# Editing a minibinder against Blattabacterium cuenoti acetolactate synthase

The binder covers a surface of acetolactate synthase from Blattabacterium cuenoti made of a helix, the edge of a neighbouring strand and the adjoining loops. In the starting design, an 88-residue minibinder, strand 4 pairs with that edge while helix 2 lies against the target helix. All structures and binding effects here are computed predictions, not experimental measurements.

Target sequence: MKQKKFRIRVVGENDNRLLSRILIILNRKNLKILYIHGDMNIKNNLKNEHQYIIDLECFKEQLIQIKKLIEKLIGIICISYHHQPLLMKEPIKNI

Starting binder, the first baseline: MSEKIKEVLKEAEDGEEVKIYESPSGKLRIYVEQEKEENTIRVGFYFKNEDDEREIYVSFNRDIDADLLISFIENVVEEFEKEEEEEQ

Co-folded model of the target and the binder:
Amino acid sequence: MKQKKFRIRVVGENDNRLLSRILIILNRKNLKILYIHGDMNIKNNLKNEHQYIIDLECFKEQLIQIKKLIEKLIGIICISYHHQPLLMKEPIKNI
Amino acid sequence: MSEKIKEVLKEAEDGEEVKIYESPSGKLRIYVEQEKEENTIRVGFYFKNEDDEREIYVSFNRDIDADLLISFIENVVEEFEKEEEEEQ
Repeated sequence: MKQKKFRIRVVGENDNRLLSRILIILNRKNLKILYIHGDMNIKNNLKNEHQYIIDLECFKEQLIQIKKLIEKLIGIICISYHHQPLLMKEPIKNI
Repeated sequence: MSEKIKEVLKEAEDGEEVKIYESPSGKLRIYVEQEKEENTIRVGFYFKNEDDEREIYVSFNRDIDADLLISFIENVVEEFEKEEEEEQ
């Protein structure tokens, strides 16, 4: 099996402890973390939701384990991931 | 710590890392910096193990509410200090 680059997108409730708990989980698993971005600026939208982007380099089974751990946190609304072979802090895509 | 974070948000030079916390054990150090071209604030967490030191960066938009940023950092410190107590 080969390590791959993944992007996890997390949407959570407005809870100031959620990202810190995610960070502790990631640190405890000793994963190669490429990038984390928190969007806690609720002023942009009327939503009381936070979004987090987590870019990892790991085996697929590690990704699934991490997803399951994060899903169990109180305040998680949804979580998804995709394989991203060209991980760079890219805000936009080609059209 | 909260005063330093607010100072960084308000006045720090671009790319200047400001240390805002170091645990008594030295196993966790936390730095904050502005990345003005990206319009972000970056928080650096440096975790030291017996054989290794890891760095984790978390970025936010620069217009993040200061109280939210402070709360996030304080929560990480709180969680870290709990884990250290349990290991002893």

## Round 1: F72->Y

After F72->Y, the modelled interface is plausibly much less stable. On binder helix 2, F72 rests against target L19 and S20. Tyrosine keeps L19 but leaves S20, reaching target N16 and M40 and hydrogen-bonding to H50. Binder S59 also loses a hydrogen bond to the target strand. The added hydroxyl may make the ring too long for its original seat, and the baseline keeps F72.

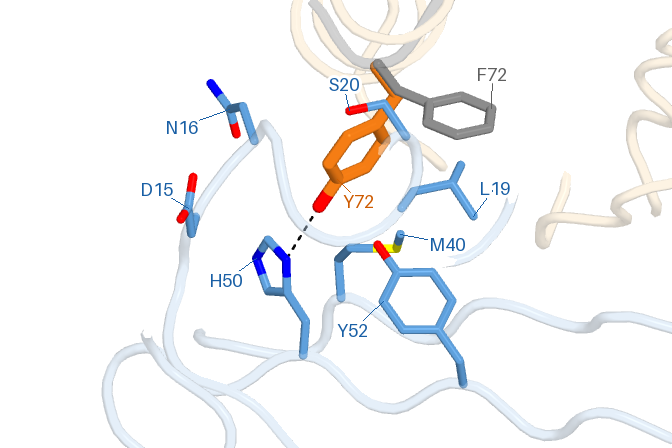
F72->Y, with the old side chain in gray, the new one in orange, and target residues including L19, S20 and H50 in blue. The close-ups each come from a single predicted structure, whose polar contacts are dashed; a bond that most other predictions lack is treated as absent in the text.

## Round 2: D63->N

For D63->N, the model expects binding to hold. This binder loop residue hydrogen-bonds to target N41 as either an acid or an amide, which suggests that the contact does not need a charge. With no clear gain, D63 stays.

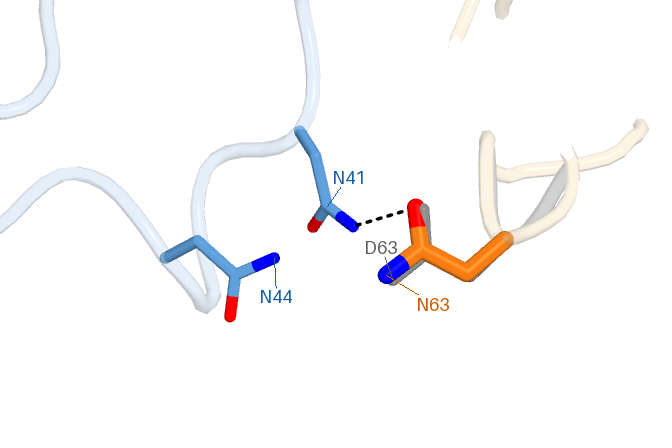
D63->N beside target N41 and N44.

## Round 3: R54->L, F60->Y, S71->N, E79->M

Together, R54->L, F60->Y, S71->N and E79->M are predicted to be strongly affinity-reducing. In the baseline, binder R54 hydrogen-bonds to target N30, and binder F60 covers target L19, G38 and M40. Binder S71 and E79 touch target N16 and I24, respectively. The variant cannot be placed reliably on the target, so its contacts are unknown and no single edit can be blamed. All four are dropped.

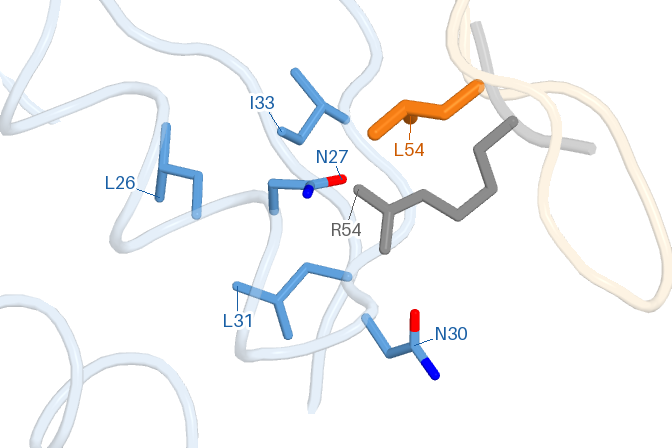
R54->L with target N27, N30 and L31.

## Round 4: L68->T

Against the baseline, L68->T is predicted to make a better binder. On helix 2, the smaller, more polar threonine keeps leucine's contact with target M40, and the backbone of binder F72 gains a hydrogen bond to target S20. Less bulk here may let the two helices settle together more comfortably. T68 enters the baseline.

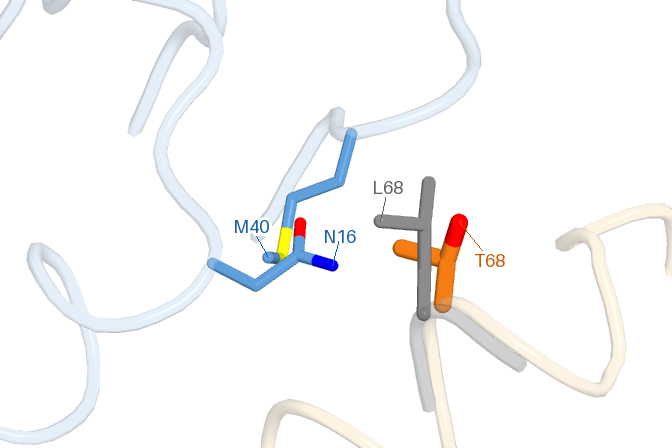
L68->T beside target N16 and M40.

## Round 5: N61->L, F72->I, V76->N, E78->D

The predicted complex bearing N61->L, F72->I, V76->N and E78->D is likely far looser than the baseline. The binder shifts, and its residue 72 moves from target L19 and S20 to N16 and R17. Binder N76 loses valine's hold on target S20 and L23, and the shorter D78 loses the salt bridge to target R17. Binder residue 61 remains marginal. Poorer coverage of the target helix is a plausible cause, though the edits cannot be separated. None is kept.

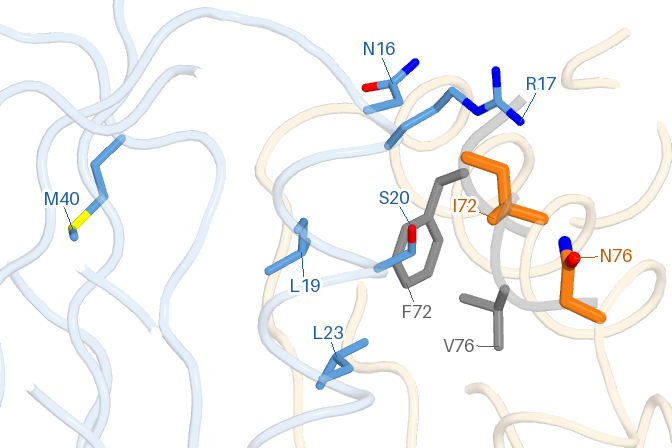
F72->I and V76->N with target N16, R17, L19, S20 and L23.

## Round 6: S59->I, N75->D

With S59->I and N75->D, the computed interface is plausibly less stable. On binder strand 4, I59 preserves the backbone pairing with target I36 and G38, but it has no hydroxyl, and the additional hydrogen bonds to target I36 and H37 disappear. On helix 2, D75 gains a salt bridge to target R17 while giving up a hydrogen bond to the backbone of target N16. The new charge pair may not repay these losses. The baseline stands.

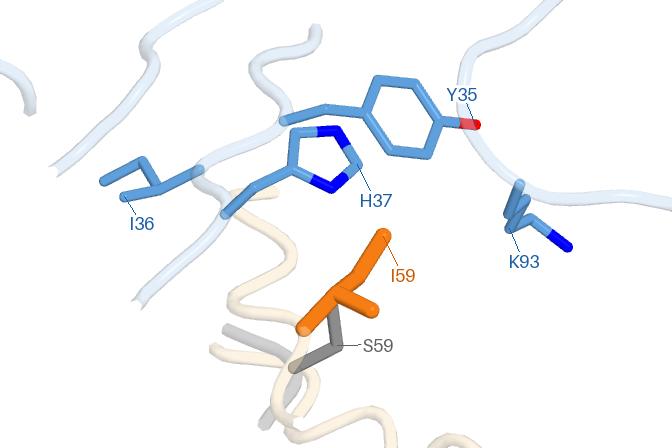
S59->I beside target Y35, I36 and H37.

## Round 7: R54->H

With R54->H, the model expects binding to fall. From binder strand 4, arginine lies against target N30 and hydrogen-bonds to it and to the backbone of L31. Histidine bonds to target N27 and N30 but misses that backbone. Being shorter and mostly neutral, it probably suits the end of the target helix less well. R54 stays.

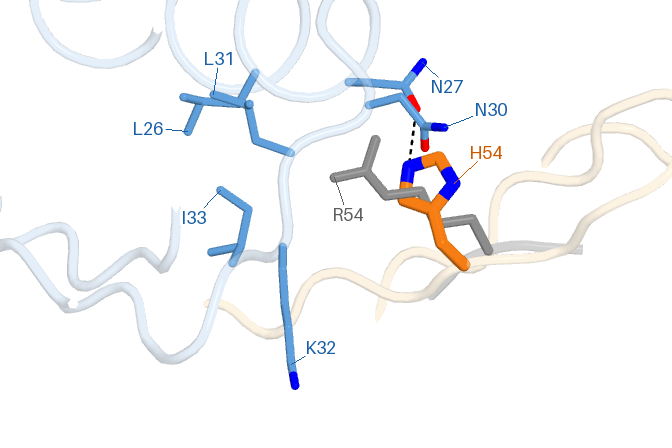
R54->H with target N27, N30 and L31.

## Round 8: F47->L, V58->E, F60->Y, F72->L

The set F47->L, V58->E, F60->Y and F72->L is computed to be sharply affinity-reducing. In the baseline, binder F47 meets target N27, binder V58 meets target I36, and binder F60 and F72 share target L19. No dependable bound structure emerges for the variant. Putting a charge beside target I36 while altering three aromatic contacts could disrupt the nonpolar centre, but this is conjecture. The set is discarded.

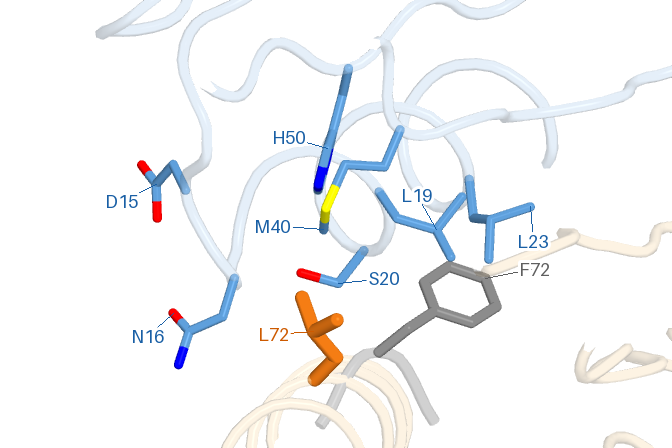
F72->L with target L19, S20, L23 and M40.

## Round 9: T40->E, F72->S

T40->E with F72->S is predicted to improve on the baseline. On binder strand 3, E40 grazes target Y35 and H37, where threonine has no lasting contact. Binder S72 still touches target L19 and hydrogen-bonds to the backbone of target N16.

The surroundings adjust: binder V58 takes over from F60 against target L19, and binder I64 reaches target M40. This rearrangement may compensate for the missing ring, although neither edit can be credited alone. Both join the baseline.

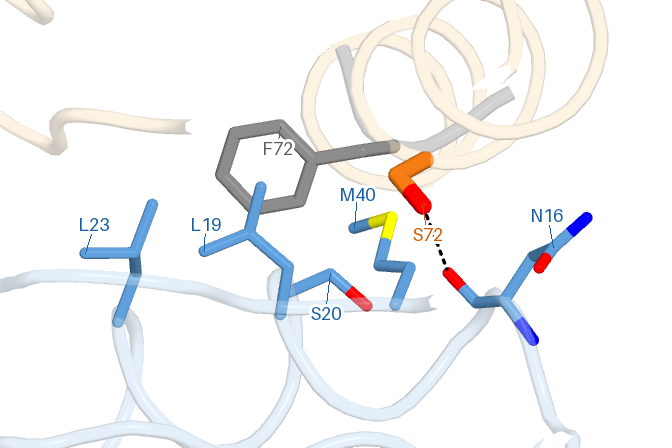
F72->S among target N16, L19, S20 and M40.

## Round 10: V76->Q

With V76->Q, the modelled complex is likely much looser than the baseline. Valine on binder helix 2 fits against target L19, S20 and L23. Glutamine retains the last two, but both it and binder S72 lose target L19. A long polar side chain seems a poor match for this snug, leucine-lined spot. V76 is retained.

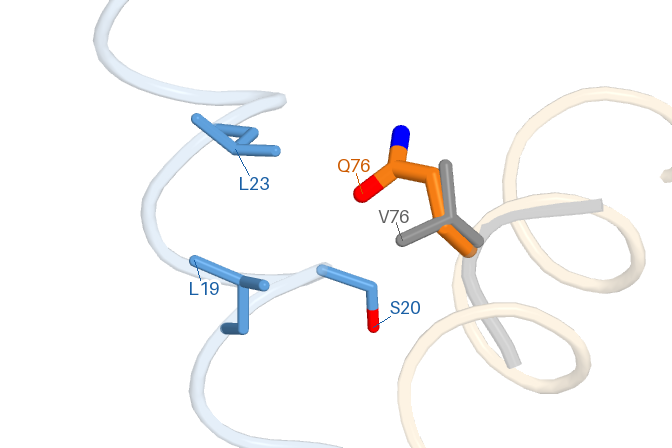
V76->Q facing target L19, S20 and L23.

## Round 11: V58->L

The predicted interface after V58->L is plausibly less stable. Valine on binder strand 4 bridges target L19 and I36, whereas leucine touches target I36 and Y52 and leaves L19. Both are hydrophobic, so the difference probably lies in shape, or in the preference of β-branched valine for strands. The baseline keeps V58.

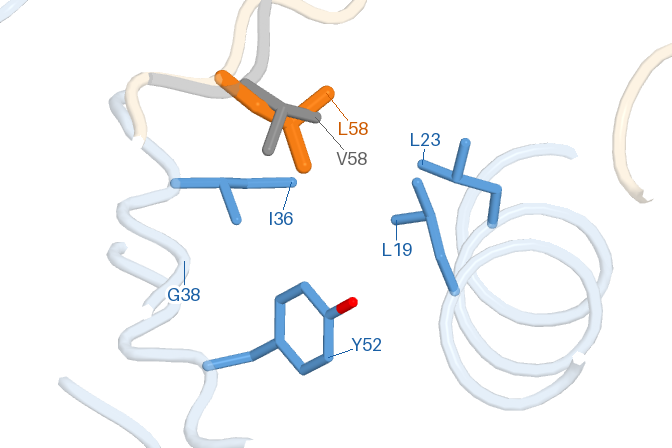
V58->L with target L19, I36 and Y52.

## Round 12: E40->A, R42->F, F47->Y, E79->L

For E40->A, R42->F, F47->Y and E79->L, the model expects binding to fall steeply. On binder strand 3, A40 gives up a faint contact with target Y35 and H37, Y47 loses target N27, and residue 42 engages the target in neither form. Binder L79 keeps target I24 and adds S20. Binder R54 also loses hydrogen bonds to the target backbone at L26 and K29, so loosening around the end of the target helix may contribute. No edit carries forward.

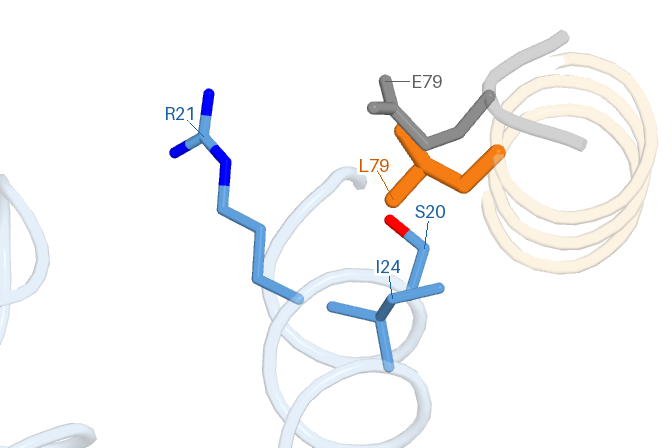
E79->L beside target S20, R21 and I24.

## Round 13: E50->K, S72->F, F80->W, E83->D

As a group, E50->K, S72->F, F80->W and E83->D are predicted to be affinity-enhancing. The restored binder F72 covers target L19, S20 and M40. Further along helix 2, the larger ring of W80 reaches target I24, where phenylalanine makes no consistent contact. Binder D83 keeps the salt bridge to target R28 and also touches I24, while binder loop residue 50 remains outside the interface.

Broader coverage of the target helix could explain the gain, but the round does not show that phenylalanine alone beats serine at binder position 72. All four edits enter the baseline.

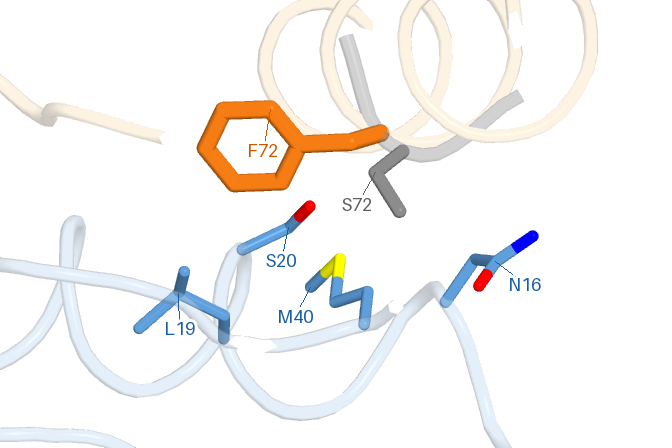
S72->F among target N16, L19, S20 and M40.

## Round 14: R54->K, N61->D

Relative to the baseline, R54->K and N61->D are predicted to leave binding essentially unchanged. Binder R54 now hydrogen-bonds to the target backbone at N27, K29 and L31, and lysine keeps the first two. On strand 4, D61 turns a glancing contact into a hydrogen bond with target H37, but sits near the like charge of target D39. These effects may cancel, and neither edit is adopted.

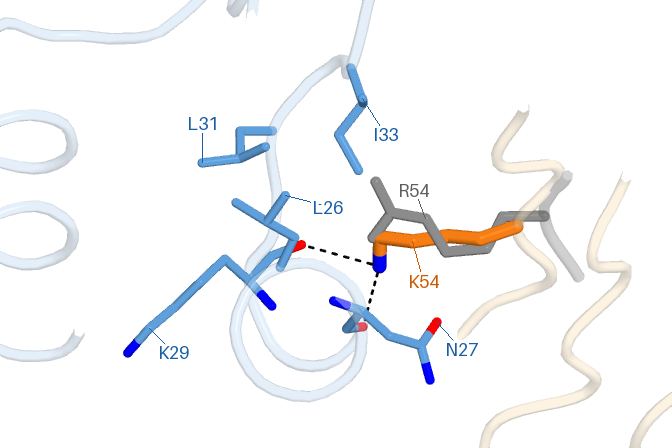
R54->K with target N27, K29 and L31.

## Round 15: R54->K

With R54->K alone, the computed complex is likely about as tight as the baseline. Lysine again bonds to the target backbone at N27 and K29 and leans on N27, without arginine's bond to L31. Set beside the histidine result, this suggests that reach and positive charge matter more than that particular bond. R54 remains.

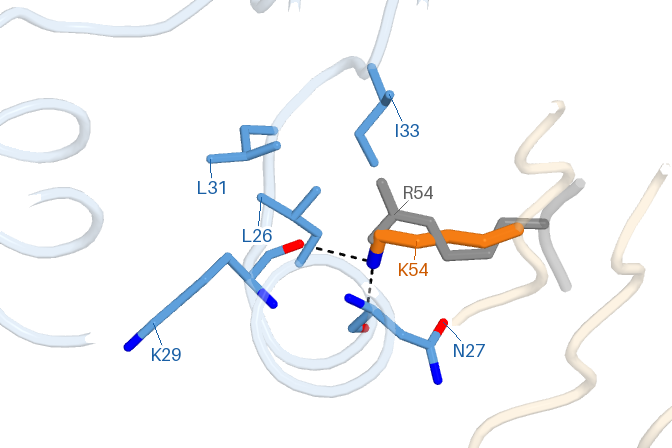
R54->K near target L26, N27, K29 and L31.

## Round 16: V8->S, N49->D, E55->I, Y57->N

After V8->S, N49->D, E55->I and Y57->N, the modelled interface is plausibly far less stable. On binder strand 3, D49 loses asparagine's hydrogen bond to target N27, and binder R54 lets go of the target backbone at K29 and L31. Binder residues 8 and 55 have no regular target contact before or after, and residue 57 only brushes target I36. The contacts explain so large a drop only in part; the binder's own fold may also suffer. The edits are dropped.

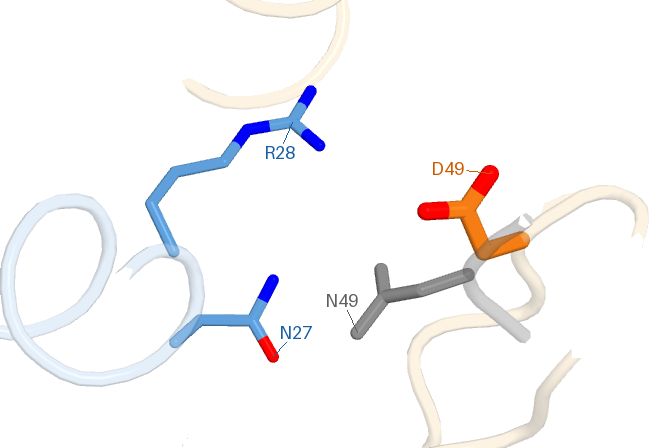
N49->D with target N27 and R28.

## The resulting design

The best design overall comes from round 13 and is predicted to bind far better than the start. It carries T40->E, E50->K, L68->T, F80->W and E83->D, with position 72 back at phenylalanine.

Final binder: MSEKIKEVLKEAEDGEEVKIYESPSGKLRIYVEQEKEENEIRVGFYFKNKDDEREIYVSFNRDIDADTLISFIENVVEEWEKDEEEEQ

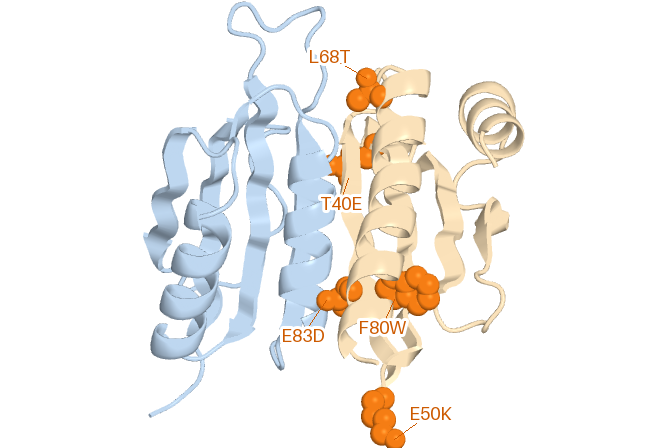
The final complex, with the target in pale blue, the binder in pale orange, and side chains that differ from the start as orange spheres.

## What this target wants from a binder

Along the target's strand edge, the predictions favor backbone pairing from binder residue 59 to target I36 and G38, with serine retained there. Nonpolar binder residues F45, F47, I56, V58 and F60 cover target L19, L23, I33 and I36, and valine is preferred to leucine at 58. Binder position 54 suits a long, positive side chain, arginine or lysine, that reaches the backbone at the end of the target helix. Position 63 accepts aspartate or asparagine opposite target N41.

On binder helix 2, the predictions favor threonine over leucine at 68 and compact, nonpolar valine at 76. Both phenylalanine and serine at 72 appear in improved designs. Binder W80 against target I24 and D83 against target R28 are supported only as part of a group of edits.

The single edits the predictions advise against are tyrosine at 72, glutamine at 76, leucine at 58 and histidine at 54. Tyrosine at 60 also deserves caution: both variants carrying it lack a reliable bound structure, though it is never tested alone.